# Shaping a minibinder against an acyl-CoA N-acyltransferase

The target was an acyl-CoA N-acyltransferase from *Akkermansia glycaniphila*, or possibly one domain of it. Its binding site lay across several strands and the adjoining loops and helices. All structures and outcomes here were computed rather than measured, and real binding may differ.

Target sequence: MPMDVCCEIRSVEEGKLRFLPLLLLADPCERMVSRYLDAGEVFVMECGGEAVCVAVVVRGEDGECELKNLAVAEPWQGRGCGSRMVRFLLDRFAPVAKAMLVGTADSGVPFYERFGFEYAFRVPGFFTENYPEPVVEEDGRLCVDMLYCRKVFGSGVPVV

Starting binder, 86 residues: MLTEIDYNYLLQKIAYRSGGDRRKVLERFSSLSEEERRRFVEGMERAHGAYDEDLKAEFIEALRSGDYRRAADVVLEMYEAQREKR

The predicted pose of the binder on its target:
Amino acid sequence: MPMDVCCEIRSVEEGKLRFLPLLLLADPCERMVSRYLDAGEVFVMECGGEAVCVAVVVRGEDGECELKNLAVAEPWQGRGCGSRMVRFLLDRFAPVAKAMLVGTADSGVPFYERFGFEYAFRVPGFFTENYPEPVVEEDGRLCVDMLYCRKVFGSGVPVV
Amino acid sequence: MLTEIDYNYLLQKIAYRSGGDRRKVLERFSSLSEEERRRFVEGMERAHGAYDEDLKAEFIEALRSGDYRRAADVVLEMYEAQREKR
Repeated sequence: MPMDVCCEIRSVEEGKLRFLPLLLLADPCERMVSRYLDAGEVFVMECGGEAVCVAVVVRGEDGECELKNLAVAEPWQGRGCGSRMVRFLLDRFAPVAKAMLVGTADSGVPFYERFGFEYAFRVPGFFTENYPEPVVEEDGRLCVDMLYCRKVFGSGVPVV
Repeated sequence: MLTEIDYNYLLQKIAYRSGGDRRKVLERFSSLSEEERRRFVEGMERAHGAYDEDLKAEFIEALRSGDYRRAADVVLEMYEAQREKR
């Protein structure tokens, strides 16, 4: 189904838990997801009434926000849904935050760099210390460190 | 759950946000409550294999003694070593 037809992104005001199966694709531990889901702003992309992409953003106390989860349903992967969601989130949060952070495994850094995120810092051992079972990437590599990338938004720049 | 903090994350973020300025890190550590300082020490004691063990021990000692200038120096060394792994 073409990405540009009947796909809309909306905020989820109630019933965030119904998206848990999608959220677990990106963050495969329900306990870790539960740490941010309640406080998070949840966004869903729907195509023909079907949820194809979900994201969660949390606002921090320092005027920055963090993209905590970005997941694309398996049949829809590789079709630009994740990119469209990221662009939507950047537009939505640019007027209300100083920057957006995203933590990712090593292989995810190039994806976010396409949107102007830059590698900022590393949290050593994040996946091995905080998850009850090994977390692996699709190529079988063990996730060990969390790499944080950061995109700075223009201060005082009007959004029309 | 909301009271649980990944102190490893916080420590790296503090160092990153400082831009390498030891005075900014010192000020941040000087603002720690007794409870926060204790939780930092406990978190670092549990962080096996993540950092050089001599640096980790030095950071823990500095925090316990309230030597925040030394704590700031050590955390910036730890941060730079981790950043360079990439």

Each variant was made from the running best and compared with it. All swaps were in the binder.

## The first helix and the tail

The first variant, Tyr9→Arg/Tyr16→Phe, changed two tyrosines. Tyr9 lay against target Phe121, Val123 and Tyr148, and Tyr16 against target Ala120, Phe121 and Arg150. Predicted binding was essentially unchanged, so the starting design stayed. Phe16 kept the same partners, suggesting that the hydroxyl was dispensable. Arg9 paired with target Glu66 and hydrogen-bonded to Tyr148, but left Phe121 and approached the like-charged Lys68.

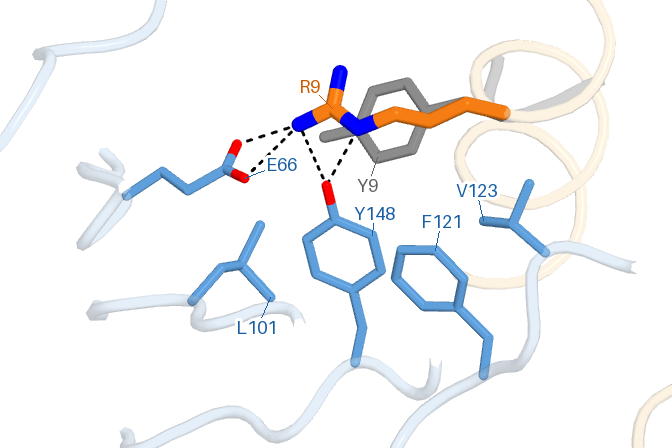
Tyr9→Arg near target Glu66, Phe121 and Tyr148, with the old side chain gray, the new one orange and target residues blue. Each close-up shows one of several predicted models, with close polar atoms joined by dashes; a bond that most other predictions lack is treated as absent in the text.

Arg86→Ile altered the last residue, which rested on target Tyr119 and Leu147. The calculation had no preference, and the swap was dropped. Ile86 retained only Tyr119, so the Leu147 contact probably mattered little.

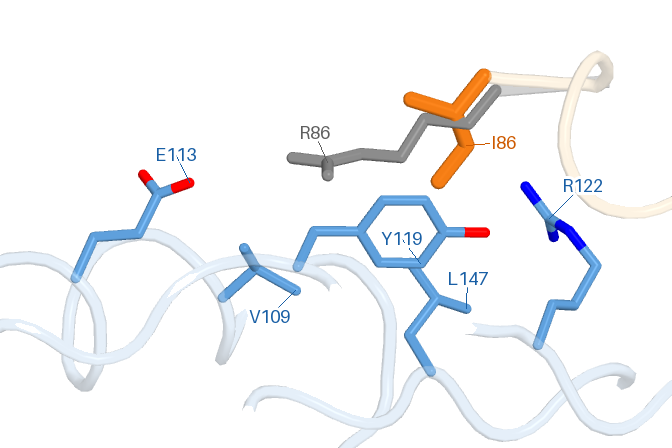
Arg86→Ile near target Tyr119 and Leu147.

Tyr9→Asn/Tyr16→Leu replaced both rings flanking target Phe121. This variant was far inferior by the score and had no reliable placement on the target. The smaller side chains may have covered too little surface, though neither could be blamed individually.

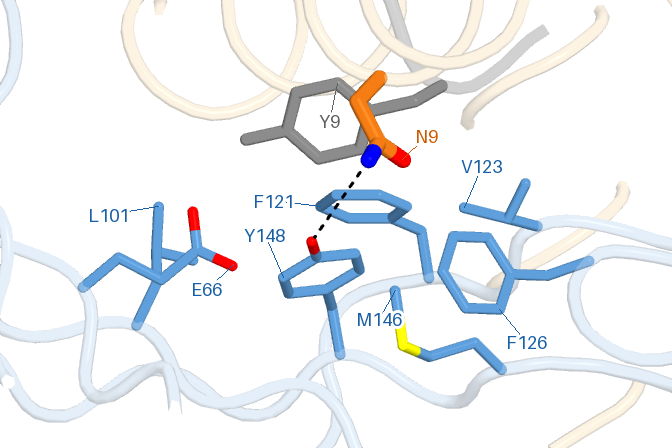
Tyr9→Asn near target Phe121, Val123 and Tyr148.

Glu4→Tyr/Arg86→Leu combined a position that grazed target Arg35 with the tail position on target Tyr119 and Leu147. It scored about level and was set aside. Tyr4 settled against Arg35, Leu86 kept Tyr119, and binder Tyr9 gained a hydrogen bond to target Glu66, all without evident benefit.

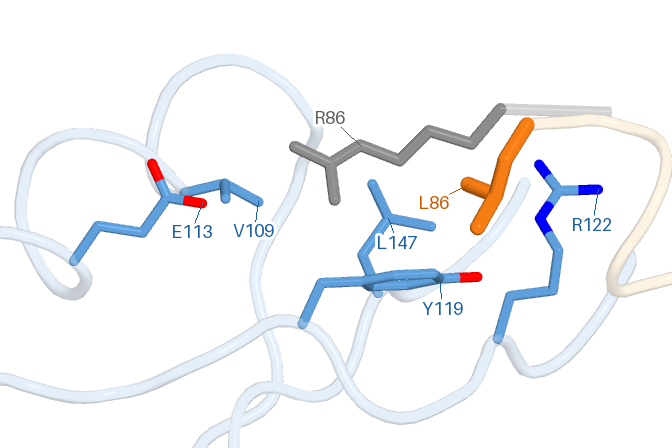
Arg86→Leu near target Tyr119 and Leu147.

Gln12→Phe changed a residue lying on target Phe121 and Pro124. Predicted binding was much weaker, and the model could not place the binder with confidence. The ring may have been hard to accommodate in the existing arrangement.

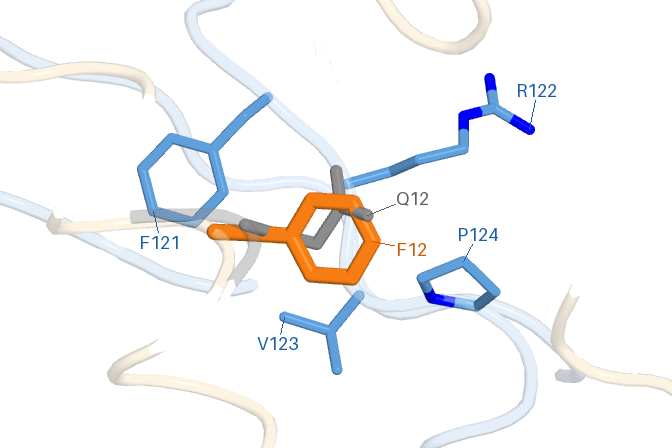
Gln12→Phe near target Phe121 and Pro124.

Tyr9→Ile/Gln12→Phe repeated that swap while also replacing the tyrosine on target Phe121, Val123 and Tyr148. The pair was favored by the calculation and became the running best.

The binder shifted, placing Ile9 on target Phe126, Met146 and Tyr148, and Phe12 on Phe121 and Pro124. Binder Ile5 reached target Met32 and Arg35, and binder Asp6 formed a salt bridge with Arg35. Two polar links were lost, from binder Asn8 to the target Pro124 backbone and from binder Lys13 to target Asp62. Since Phe12 alone had fared poorly, the compact Ile9 probably allowed a pose that suited the ring. Ile9 was never tested without Phe12.

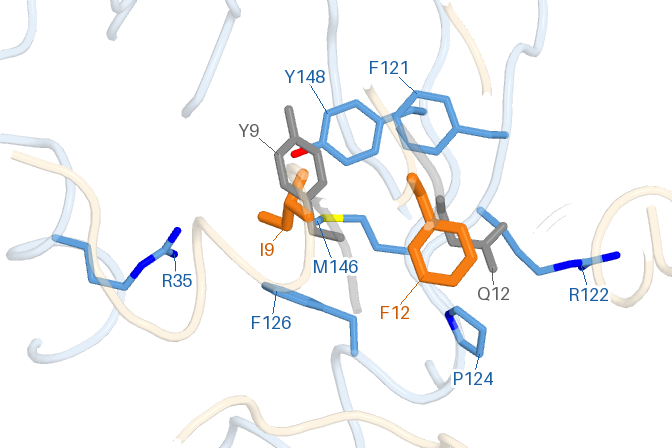
Tyr9→Ile/Gln12→Phe near target Phe121, Pro124, Phe126 and Tyr148.

Ile9→Trp enlarged the side chain on target Phe126, Met146 and Tyr148. The variant was expected to be a far weaker binder, and no dependable pose emerged. Like tyrosine, tryptophan may have been too bulky alongside Phe12.

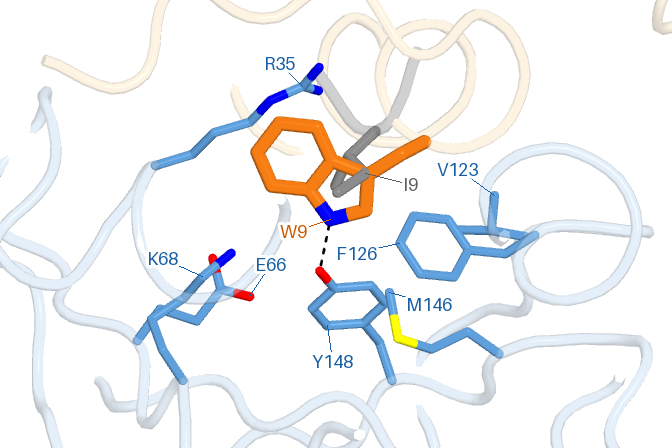
Ile9→Trp near target Phe126, Met146 and Tyr148.

## The amino end and the last helix

Ile5→Thr altered a residue touching target Met32, Arg35, Phe126 and Asn130. Predicted binding hardly moved, and Ile5 stayed. Thr5 only brushed Arg35, suggesting that the isoleucine's broad contact was not essential.

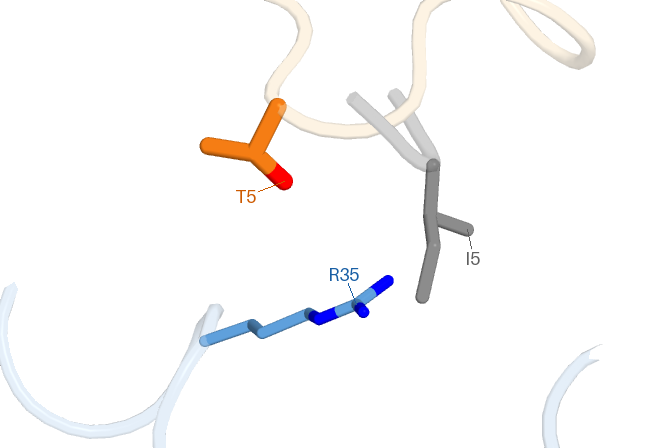
Ile5→Thr near target Arg35.

Asp6→Gln/Glu84→Asp changed a salt-bridge partner of target Arg35 and a residue with no lasting target contact. The calculation disfavored the pair. Gln6 merely skimmed target Met32, Phe126 and Asn130, while Asp84 still had no steady partner. Loss of the charge pair was the likelier cause.

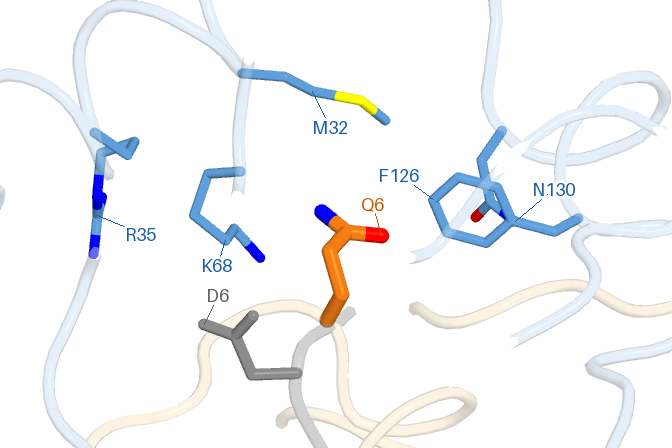
Asp6→Gln near target Met32, Arg35 and Asn130.

In Lys13→Asp/Gln82→Met, the original lysine paired with target Glu66 and lay on Phe121, while the glutamine rested on target Arg122. Predicted binding was far weaker, with the pose left uncertain. Asp13 could have been repelled by Glu66, although Met82 may also have contributed.

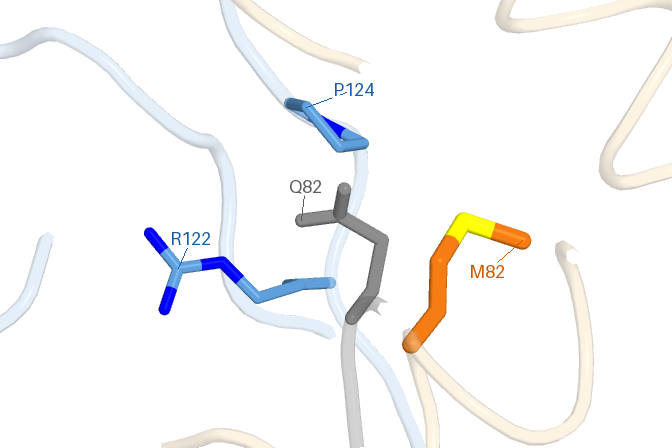
Gln82→Met near target Arg122 and Pro124.

Lys85→Asp/Arg86→Phe returned to the tail, where Lys85 made a backbone hydrogen bond with target Arg122 and Arg86 touched target Tyr119. The score was about the same, and neither swap was kept. Phe86 lay on Tyr119 and Arg122. Asp85 formed a salt bridge with Arg122, perhaps offset by repulsion from target Asp145.

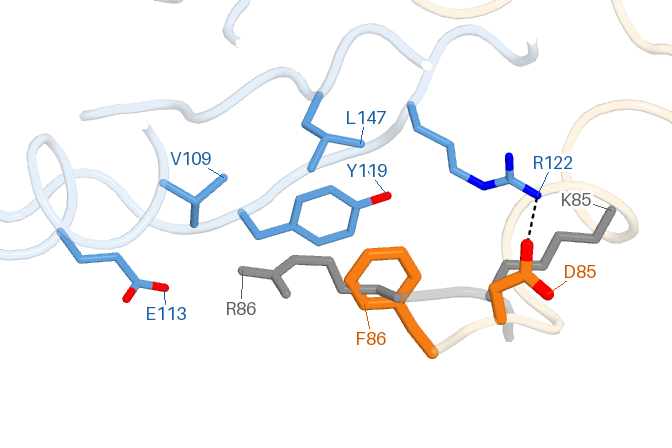
Lys85→Asp/Arg86→Phe near target Tyr119 and Arg122.

## The middle loop and the edges of the site

His48→Phe changed a loop residue resting on target Glu129. This variant was superior by the score and became the running best. Residue 48 now made a backbone hydrogen bond with Glu129, and binder Tyr51 gained contact with target Pro124. A phenyl ring cannot supply that bond, so it probably helped by seating the loop differently.

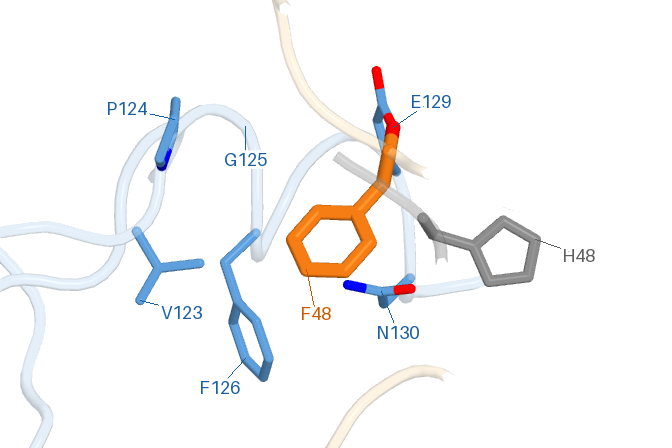
His48→Phe near target Pro124, Phe126 and Glu129.

Tyr79→Leu altered a last-helix residue in marginal contact with target Ala120 and Phe121. Predicted binding was stronger, and the swap was carried forward. Leu79 itself only grazed Phe121. Elsewhere, binder Arg17 traded its salt bridge with target Glu64 for one with Asp62 and reached Glu61, while binder Lys13 left target Tyr148. These contacts did not clearly explain the gain.

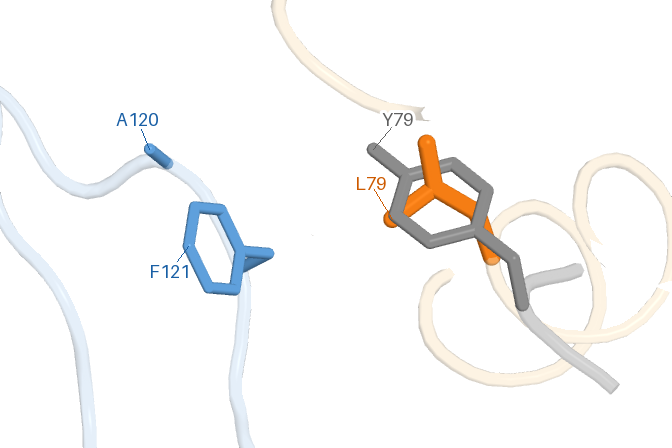
Tyr79→Leu near target Ala120 and Phe121.

Thr3→Asp/Ile5→Phe replaced a threonine that brushed target Arg35 and the isoleucine on target Met32, Phe126 and Asn130. The calculation strongly disfavored it. Both new residues made only glancing contact with Arg35, and binder Arg17 slipped from target Glu61 and Asp62 back to Glu64. The ring may not have fitted where isoleucine had.

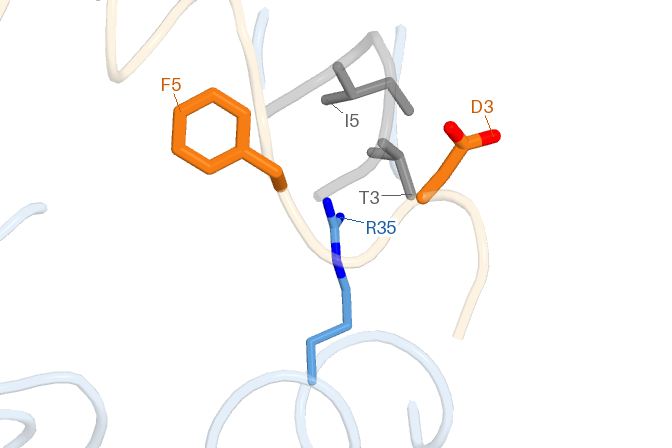
Thr3→Asp/Ile5→Phe near target Arg35.

Thr3→Asp/Gly49→Lys joined the same swap near target Arg35 with one at a glycine just within reach of target Glu129. The result was expected to be a stronger binder and became the running best.

Asp3 formed a salt bridge with Arg35, and Lys49 lay against Glu129, each opposite a complementary charge. Binder Ile9 and Phe48 both gained target Val123, Ile9 left target Met146, and binder Lys13 regained target Tyr148. Credit could not be divided between the swaps, but the tolerance of Asp3 here pointed to Phe5 as the previous variant's problem.

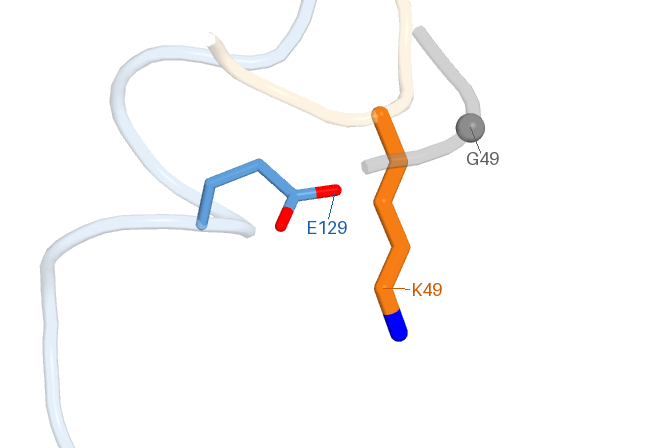
Gly49→Lys near target Glu129.

Asp6→Arg/Lys49→Glu reversed the charges facing target Arg35 and Glu129, respectively. It was far inferior by the score and yielded no trustworthy pose. Each swap would have set like charges together, so either or both could have been responsible.

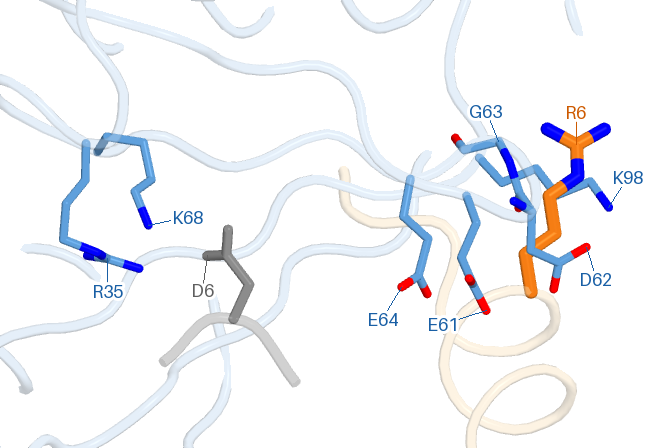
Asp6→Arg near target Arg35 and Lys68.

Ile9→Met/Leu10→Phe changed the residue on target Val123, Phe126 and Tyr148, along with a neighbor that skimmed target Glu61. Predicted binding was much weaker, and the binder's position became uncertain. Flexible methionine may have fitted less well than branched isoleucine, or Phe10 may have crowded the interface.

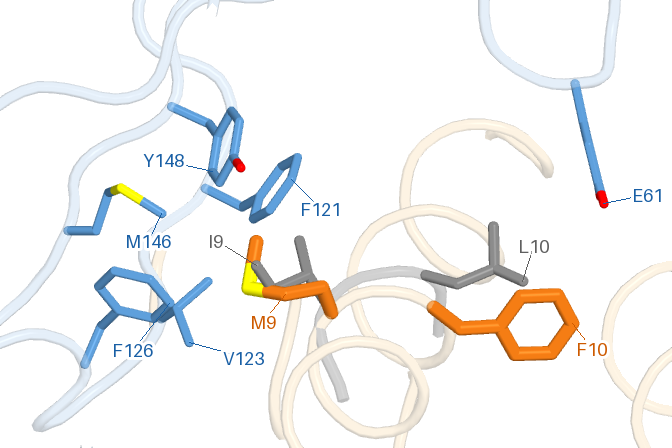
Ile9→Met/Leu10→Phe near target Glu61, Val123, Phe126 and Tyr148.

## What the target asks of a binder

The best design overall carried Thr3→Asp/Tyr9→Ile/Gln12→Phe/His48→Phe/Gly49→Lys/Tyr79→Leu. It was far superior to the start by the score, and its interface was predicted with confidence.

Final binder: MLDEIDYNILLFKIAYRSGGDRRKVLERFSSLSEEERRRFVEGMERAFKAYDEDLKAEFIEALRSGDYRRAADVVLEMLEAQREKR

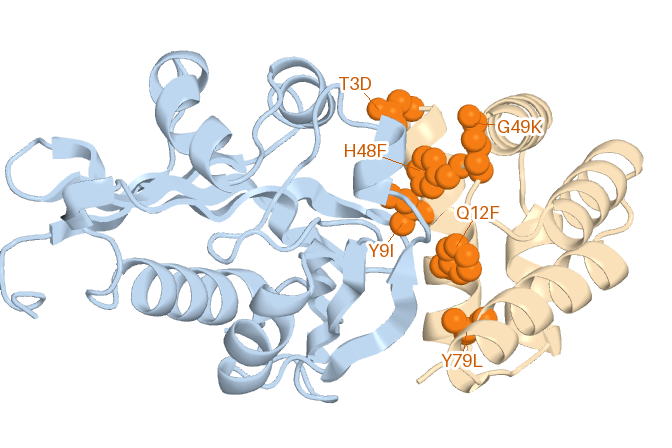
The final complex, with the target pale blue, the binder pale orange and side chains that differ from the start as orange spheres.

The predictions favored a nonpolar center built on the binder's first helix. Compact Ile9 sat on target Val123, Phe126 and Tyr148, allowing Phe12 to cover Phe121 and Pro124. An aromatic residue at binder position 16 covered target Ala120, Phe121 and Arg150. From the middle loop, Phe48 reached target Val123, Phe126, Glu129 and Asn130. Leucine was preferred to tyrosine at binder position 79, for unclear reasons.

Around this center, the calculation favored complementary charges. Binder Asp3 and Asp6 faced target Arg35, while binder Lys13, Arg17 and Arg28 met the acidic patch of target Glu61, Asp62, Glu64 and Glu66. Binder Lys49 lay beside target Glu129.

Tail swaps made little predicted difference. The calculation argued against a large ring at binder position 9 alongside Phe12 and, less certainly because those swaps came in pairs, against a ring at position 5, loss of the acid at 6, and acids at 13 or 49.